# A minibinder against a Bacteroidota lipocalin-like protein

The surface covered by the binder was built mostly from loops, with contributions from a few strands and a short helical stretch. It offered a patch of aromatic and basic side chains, a run of glycines flanked by nonpolar residues, and several aspartates. The target was a lipocalin-like domain-containing protein from Bacteroidota, and the sequence used may be only one domain of it.

Target sequence: MKNLLLALLLLYAVTSCSKEAELDTTPTEFSADQYPQKWQLVSMTGNIANMPAQTGAAMAWQEYYIIKANGTFCKTREHAGITTSASGTYKIDATTDMNYLKLTYENDSDIIGNCIVEPTETLQFQSEITLVLGEWSMCDGPRLEYKRVTYDGKED

Starting binder, 65 residues: QKRYRLLVEMRMKDPNGKEYVKDIPISFPDGKLDKAMNRLYFIKEFYENLGFSDISMRLKIEEEQ

Folding the sequences together gives this model.
């Protein structure tokens, strides 16, 4: 009886420590050569010191890219209940220092974020899951940061 | 022949009342003023969403060097 009570106490102590190796579900791992890819706008940063970044629902608009294996893309912006899309082709330009996503739009559009007349955007891969559109800041547009997110390829 | 460029002077106040003046170089895409103004629209929307007020825009024409 005494030895069984001590064994039961040791069993309860062991079960109380059972959370030491619990693994959180990691985010979906993304490969750079898996398509289609969805890149969701997550942050807007202005060109004025000491102003906080806009994130999440507080952003002035919502936006994403869909990048497809066939060399095409679609950009979608949702602003004030209006959804606008624009499409074109892309190339990935890999240098020794940096990787760029270079977009060429088929037609001009109000949702192109650049400082020139050409219907193009150049985004920088800051990681395998982070893209940045920085070129619009040259004319006081916001710096836009995108994260790769899960996309099943079904059209809504 | 001399060349000209378009600038937009944007004036705005932050939530604390501090005034900012920015000169934004904008090219006219083949005489299409509406496209030039549409590129400014989302810049204005971005700053309004941050609580900037009294935002005004003036078109300026400057001679290029």
């Amino acid at each position: 009886m005494k030895n069984l009570l001590l064994a039961l106490l040791l069993l309860y102590a062991v079960t109380s420590c059972s959370k030491e190796a619990e693994l959180d579900t990691t985010p979906t791992e993304f490969s750079a050569d898996q398509y289609p890819q969805k890149w969701q706008l997550v942050s807007m940063t202005g060109n004025i010191a000491n102003m906080p970044a806009q994130t999440g629902a507080a952003m002035a608009w919502q936006e994403y890219y869909i990048i497809k294996a066939n060399g095409t893309f679609c950009k979608t912006r949702e602003h004030a209940g209006i959804t606008t899309s624009a499409s074109g082709t892309y190339k990935i330009d890999a240098t020794t220092d940096m990787n760029y996503l270079k977009l060429t739009y088929e037609n001009d559009s109000d949702i192109i974020g650049n400082c020139i007349v050409e219907p193009t955007e150049t985004l920088q891969f800051q990681s395998e899951i982070t893209l940045v559109l920085g070129e619009w800041s040259m004319c006081d547009g916001p710096r836009l940061e995108y994260k790769r997110v899960t996309y099943d390829g079904k059209e809504d | 022949q001399k060349r000209y460029r378009l600038l937009v002077e944007m004036r705005m106040k932050d939530p604390n009342g501090k005034e900012y003046v920015k000169d934004i170089p904008i090219s006219f895409p083949d005489g299409k003023l509406d496209k030039a103004m549409n590129r400014l629209y989302f810049i204005k929307e971005f700053y309004e969403n941050l609580g900037f007020s009294d935002i005004s825009m003036r078109l300026k024409i400057e001679e290029e060097q």

The binder laid a helix and a strand against this surface. All structures and outcomes here were computed, so each change in binding is a model's prediction and not a measurement. Every mutant was compared with its parent, the best design up to that point.

## The middle of the helix

The first mutant changed F to D at position 42. Predicted binding of the target deteriorated sharply. In the parent, the binder's F42 lay against the target's W61, R77, H79, D110 and W136, whereas the mutant could not be placed reliably on the target. Aspartate probably suffered both from losing the ring and from bringing a negative charge close to the tryptophans and D110.

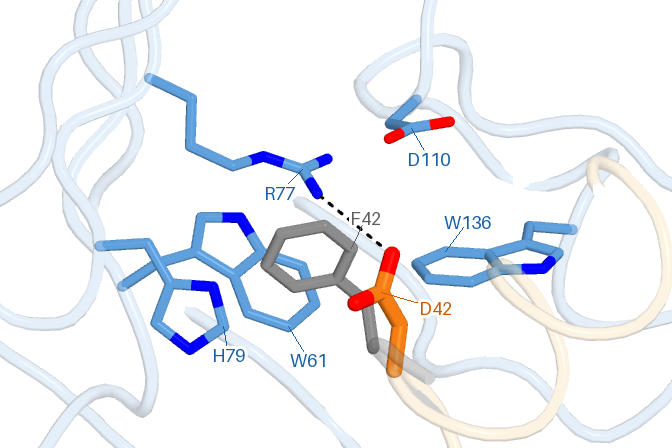
F to D at binder position 42, with the old side chain in gray, the new one in orange and the target's W61, R77, H79, D110 and W136 in blue. Dashes in these pictures mark polar contacts in a single prediction; the text follows the consensus of the predictions, so the two can differ.

With I to Y at position 43, predicted engagement with the target faded badly. The binder's I43 had rested on the target's W136, D140 and G141, and the tyrosine variant gave no dependable binding mode. A plausible reading is that a site walled by a tryptophan and the target's backbone had too little room for a long, rigid ring.

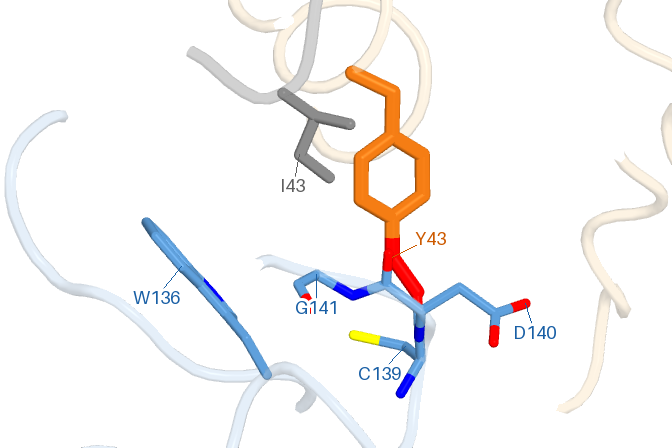
I to Y at binder position 43, with the target's W136, C139, D140 and G141.

Introducing K to R at position 22, F to M at position 46 and Y to F at position 47 together greatly lowered the predicted affinity. In the parent, K22 formed a salt bridge with the target's D140, and both K22 and Y47 touched its I48. The binder's F46 spread over the target's M44, T45, G46, Q54 and P142. The mutant's placement was uncertain. Giving up the broad ring of F46 could have been costly, but the three mutations could not be separated here.

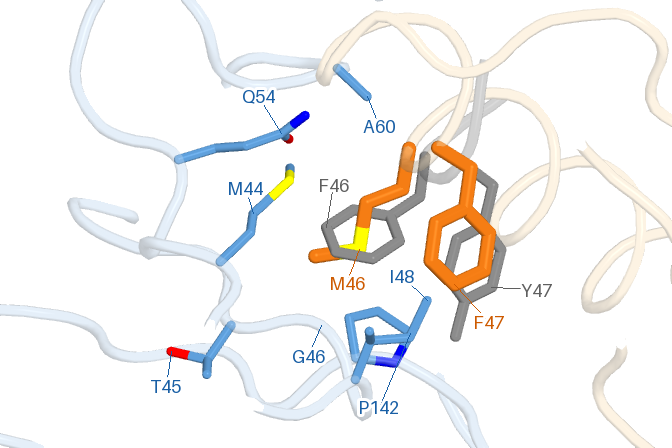
F to M at binder position 46 and Y to F at position 47, with target residues including M44, G46, I48, Q54 and P142.

## The helix along the acidic loop and aromatic patch

For the variant with N to A at position 38, the predicted affinity improved. The binder's N38 had hydrogen-bonded to the target's D110, and alanine simply sat against that residue. The binder's R39 also lost a hydrogen bond to the backbone of the target's I116, so the contacts did not explain the gain. Alanine's preference for helices may have helped. The mutation was carried forward.

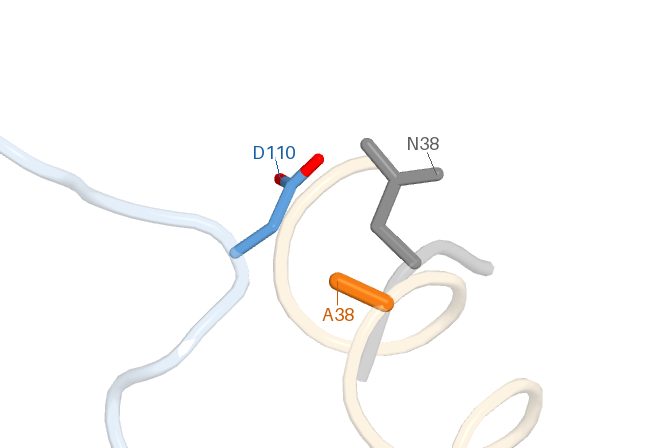
N to A at binder position 38, with the target's D110.

As a result of F to S at position 42, much of the predicted affinity was lost. The ring had covered the target's W61, R77, H79 and W136, and with serine the model found no convincing arrangement of the complex. This parent seemed to rely on that coverage, even when the replacement carried no charge.

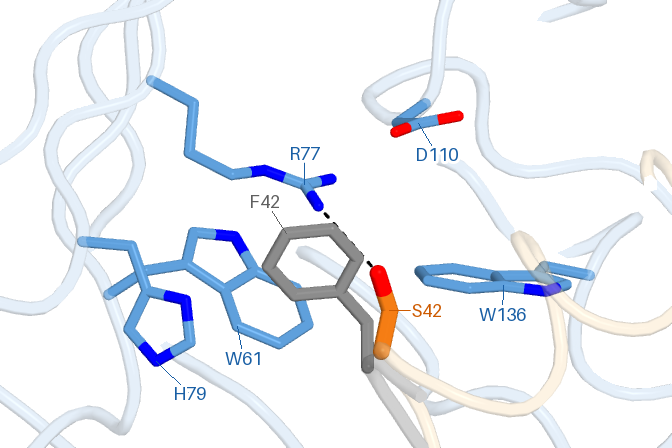
F to S at binder position 42, with the target's W61, R77, H79, D110 and W136.

Modelled binding improved after K to L at position 35. Leucine gave up the lysine's salt bridge to the target's D108 but stayed in contact with that residue, and the binder's F28 gained a contact with the target's I116. An exposed salt bridge is often worth little, because water competes for both charges, and a nonpolar side chain may have settled this edge of the interface better. L35 joined A38 in the parent.

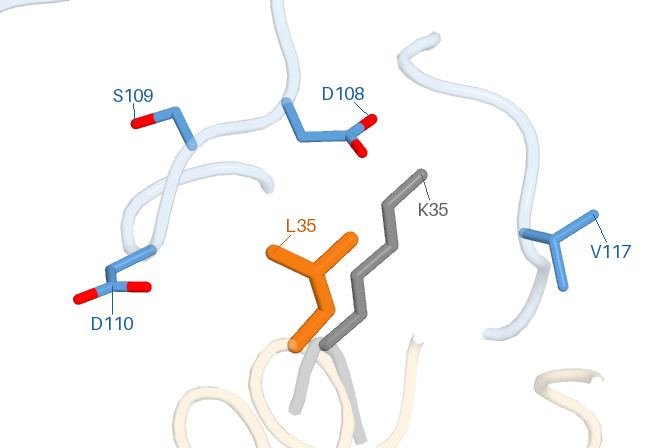
K to L at binder position 35, with the target's D108, S109, D110 and V117.

When F to S at position 42 was made in this new parent, predicted engagement fell steeply. Serine touched the target's W61 and W136 and hydrogen-bonded to R77, but lacked the ring's contact with H79. The binder's strand also loosened: I24 left the target's D140, S27 lost a hydrogen bond to the backbone of C115, and F28 left I116. The new polar contact apparently could not offset these losses.

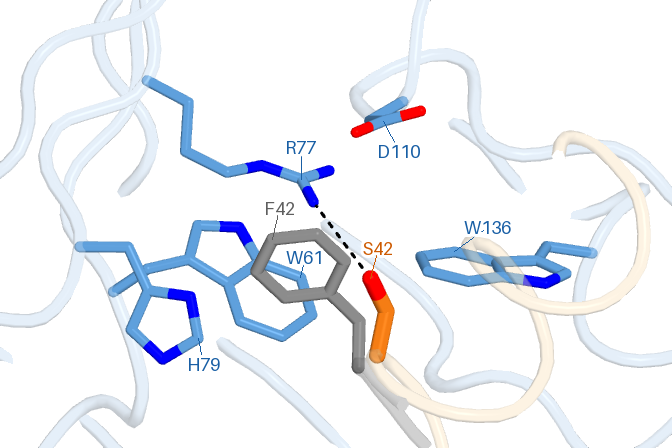
F to S at binder position 42, with the target's W61, R77, H79, D110 and W136.

## The far end of the helix and its aromatic neighbors

Introducing N to A at position 49 kept the predicted affinity about where it was. The binder's N49 had hydrogen-bonded to the target's Q54 and the backbone of A58, while alanine retained only the contact with A60. Those bonds seemed to add little overall, perhaps because water could replace them. The parent kept its asparagine.

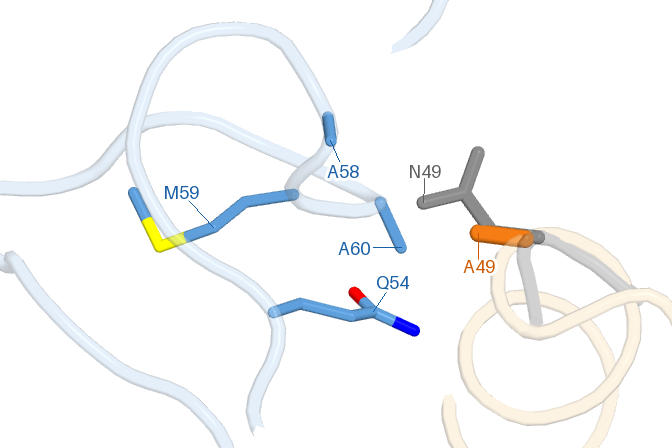
N to A at binder position 49, with the target's Q54, A58, M59 and A60.

With L to G at position 50, the computed affinity improved. Leucine had leaned on the target's Q54, whereas glycine only grazed M51 and Q54. The binder's F46 and Y47 both gained contact with the target's M51, although R39 lost contact with W136. Removing the side chain may have let the methionine nestle against the two rings. G50 was carried forward.

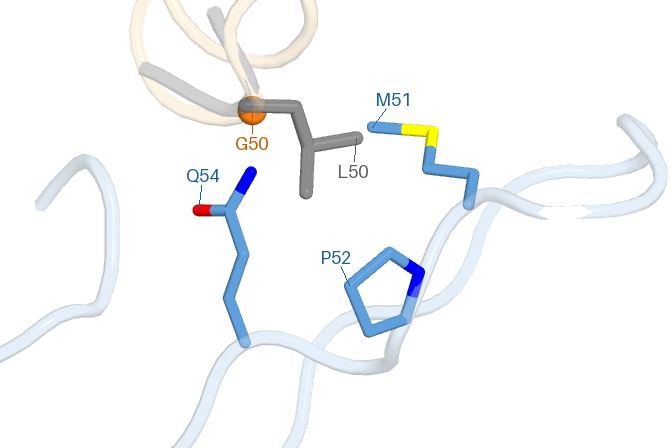
L to G at binder position 50, with the target's M51, P52 and Q54.

In the parent carrying G50, F to S at position 42 again cost predicted affinity, though less severely than before. Serine touched the target's W61 and W136 and hydrogen-bonded to R77, but neither it nor the binder's Y41 retained contact with H79. No strand contacts were lost this time, which may explain the smaller penalty. F42 stayed in the parent.

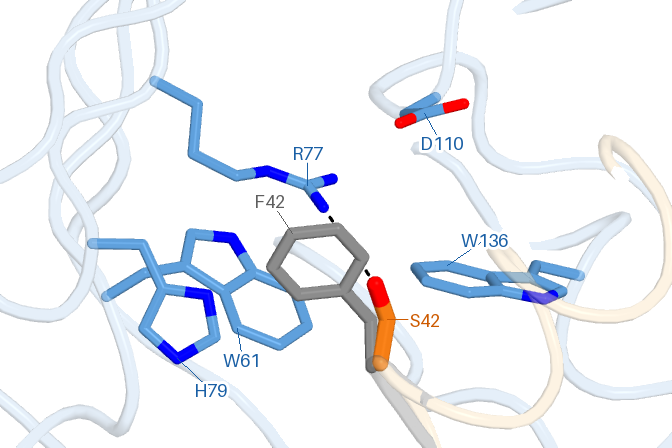
F to S at binder position 42, with the target's W61, R77, H79, D110 and W136.

## The strand, its loop and the adjoining helix

Predicted binding remained comparable after K to R at position 22. Arginine preserved the salt bridge with the target's D140 but lost the lysine's packing against I48 and D140. Either basic residue seemed acceptable, which pointed toward positions 46 and 47 as the source of the earlier triple mutant's decline, although that mutant had a different parent. K22 was retained.

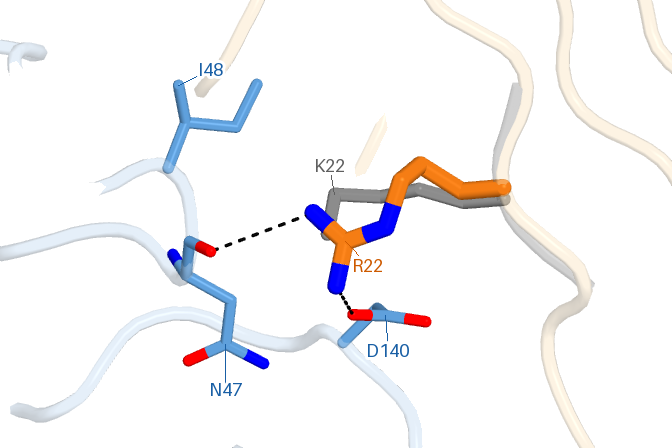
K to R at binder position 22, with the target's N47, I48 and D140.

With P to K at position 15, engagement with the target was expected to remain steady. Neither side chain made a lasting contact from this binder loop, so the added charge had no evident partner. The parent was unchanged.

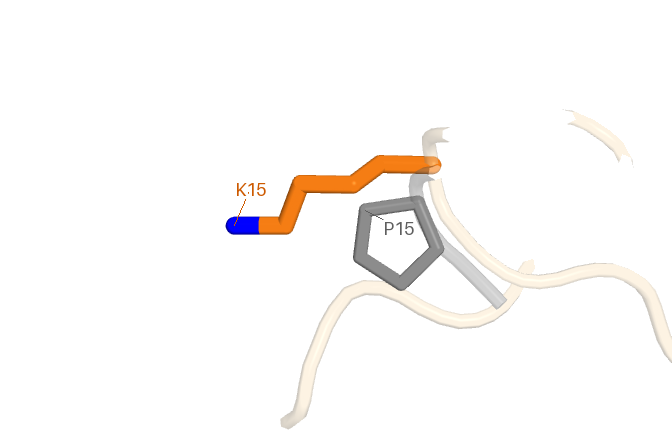
P to K at binder position 15, with no target residue near enough to be drawn.

Introducing Y to Q at position 20, F to S at position 42 and E to K at position 48 together raised the predicted affinity. The binder's Q20 only brushed the target's I48, on which the tyrosine had rested. S42 again touched the target's W61 and W136 and hydrogen-bonded to R77, while binder position 48 made no regular contact before or after.

Other contacts shifted too. The binder's R3 gained a salt bridge with the target's E118 and a hydrogen bond to the backbone of I116, and the binder's I26 met C139. Meanwhile, the binder's K22 lost its salt bridge to D140, I43 moved off that aspartate, and E45 lost its hydrogen bond to H79. Serine alone had been unfavorable in this same parent, so the benefit depended on one or both accompanying mutations, perhaps through a small shift in how the binder sat. Whether serine itself contributed was unresolved. All three were carried forward.

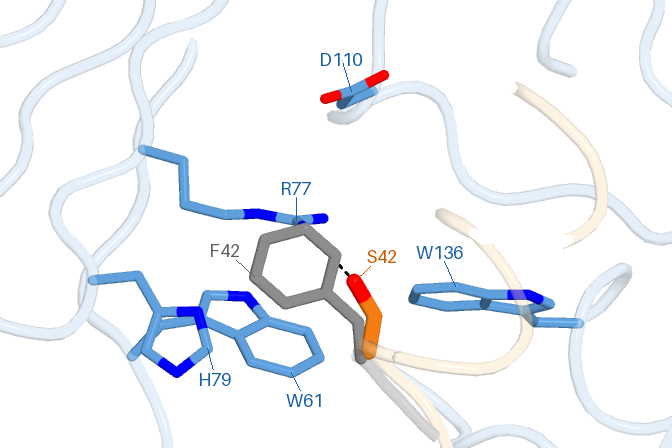
F to S at binder position 42, with the target's W61, R77, H79, D110 and W136.

For the variant with Y to R at position 47, the modelled affinity declined. Tyrosine had lain against the target's I48 and M51 and hydrogen-bonded to the backbone of D140, and arginine traded all this for a salt bridge with D140. The binder's M12, Q20 and I24 picked up contacts, but R3 lost its links to the target's I116 and E118, and S27 lost its backbone pairing with C115. The site appeared to suit a ring better than a charge, and Y47 was kept.

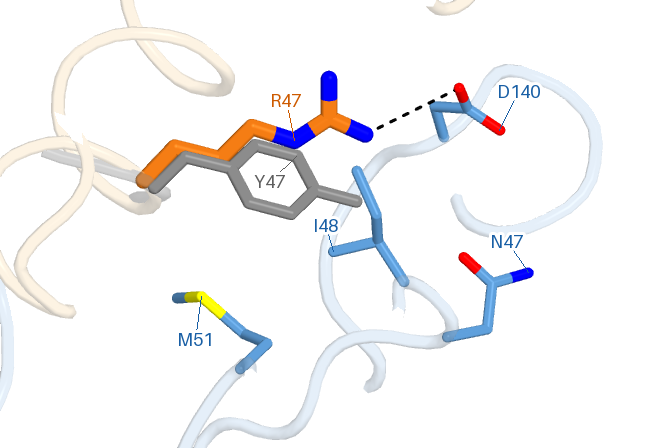
Y to R at binder position 47, with the target's N47, I48, M51 and D140.

When P to K at position 15 was made in the current parent, predicted affinity was neither gained nor lost. Proline had made no steady contact, and lysine just reached the target's P52. The binder's K22 also gained a hydrogen bond to the backbone of the target's N47, without apparent benefit. The mutation was not adopted.

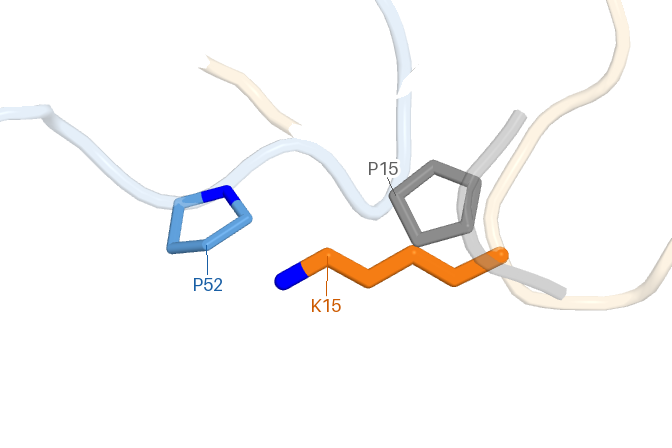
P to K at binder position 15, with the target's P52.

Computed binding remained comparable after D to N at position 23. Both side chains had only marginal contact with the target's D140, probably too little for removal of the negative charge to matter. The parent kept D23.

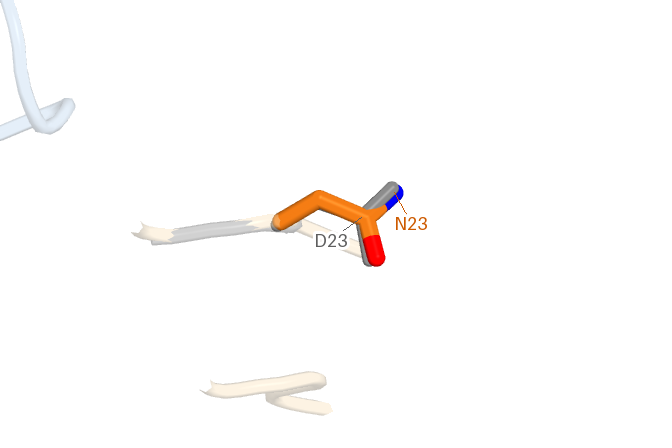
D to N at binder position 23, with no target residue near enough to be drawn.

## What the target wanted

The best design was the one formed by the mutations at positions 20, 42 and 48. It carried Q20, L35, A38, S42, K48 and G50, had a confidently modelled interface, and was predicted to bind far better than the starting design.

Final binder: QKRYRLLVEMRMKDPNGKEQVKDIPISFPDGKLDLAMARLYSIKEFYKNGGFSDISMRLKIEEEQ

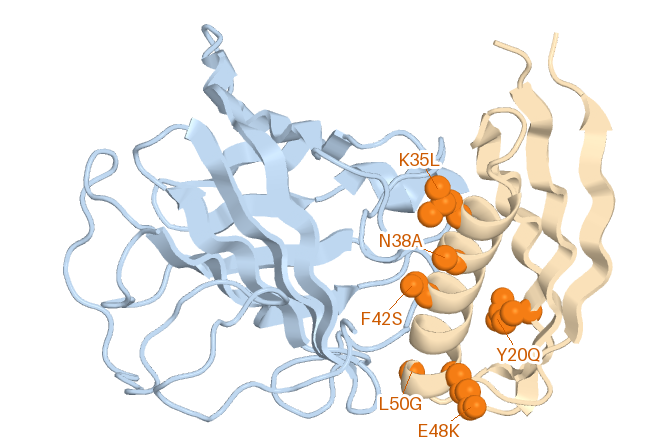
The final complex, with the target in pale blue, the binder in pale orange and the side chains that differ from the start as orange spheres.

The predictions favored a nonpolar core on the binder's helix. I43 sat against the target's W136 and G141, F46 covered M44 through G46 along with M51 and P142, and Y47 lay on I48 and M51. This suggested a compact aliphatic side chain at position 43 and rings at 46 and 47, although position 46 was never changed alone. Around that core, they favored leucine at 35, alanine at 38 and glycine at 50, while positions 15, 22, 23 and 49 tolerated the substitutions tried.

Several contacts in the final model were never tested directly. The binder's R39 hydrogen-bonded to the backbone of the target's S109, I112 and N114, and R3 paired with E118. The strand from I24 to P29 ran along the target's C139 and C115 through V117.

The predictions argued against tyrosine at position 43, arginine at 47, and aspartate or an isolated serine at 42. Phenylalanine was the safer choice at 42, with serine favored only as part of the set that included Q20 and K48. Across these mutants, preserving nonpolar coverage of the target generally looked more valuable than keeping or adding an exposed polar contact.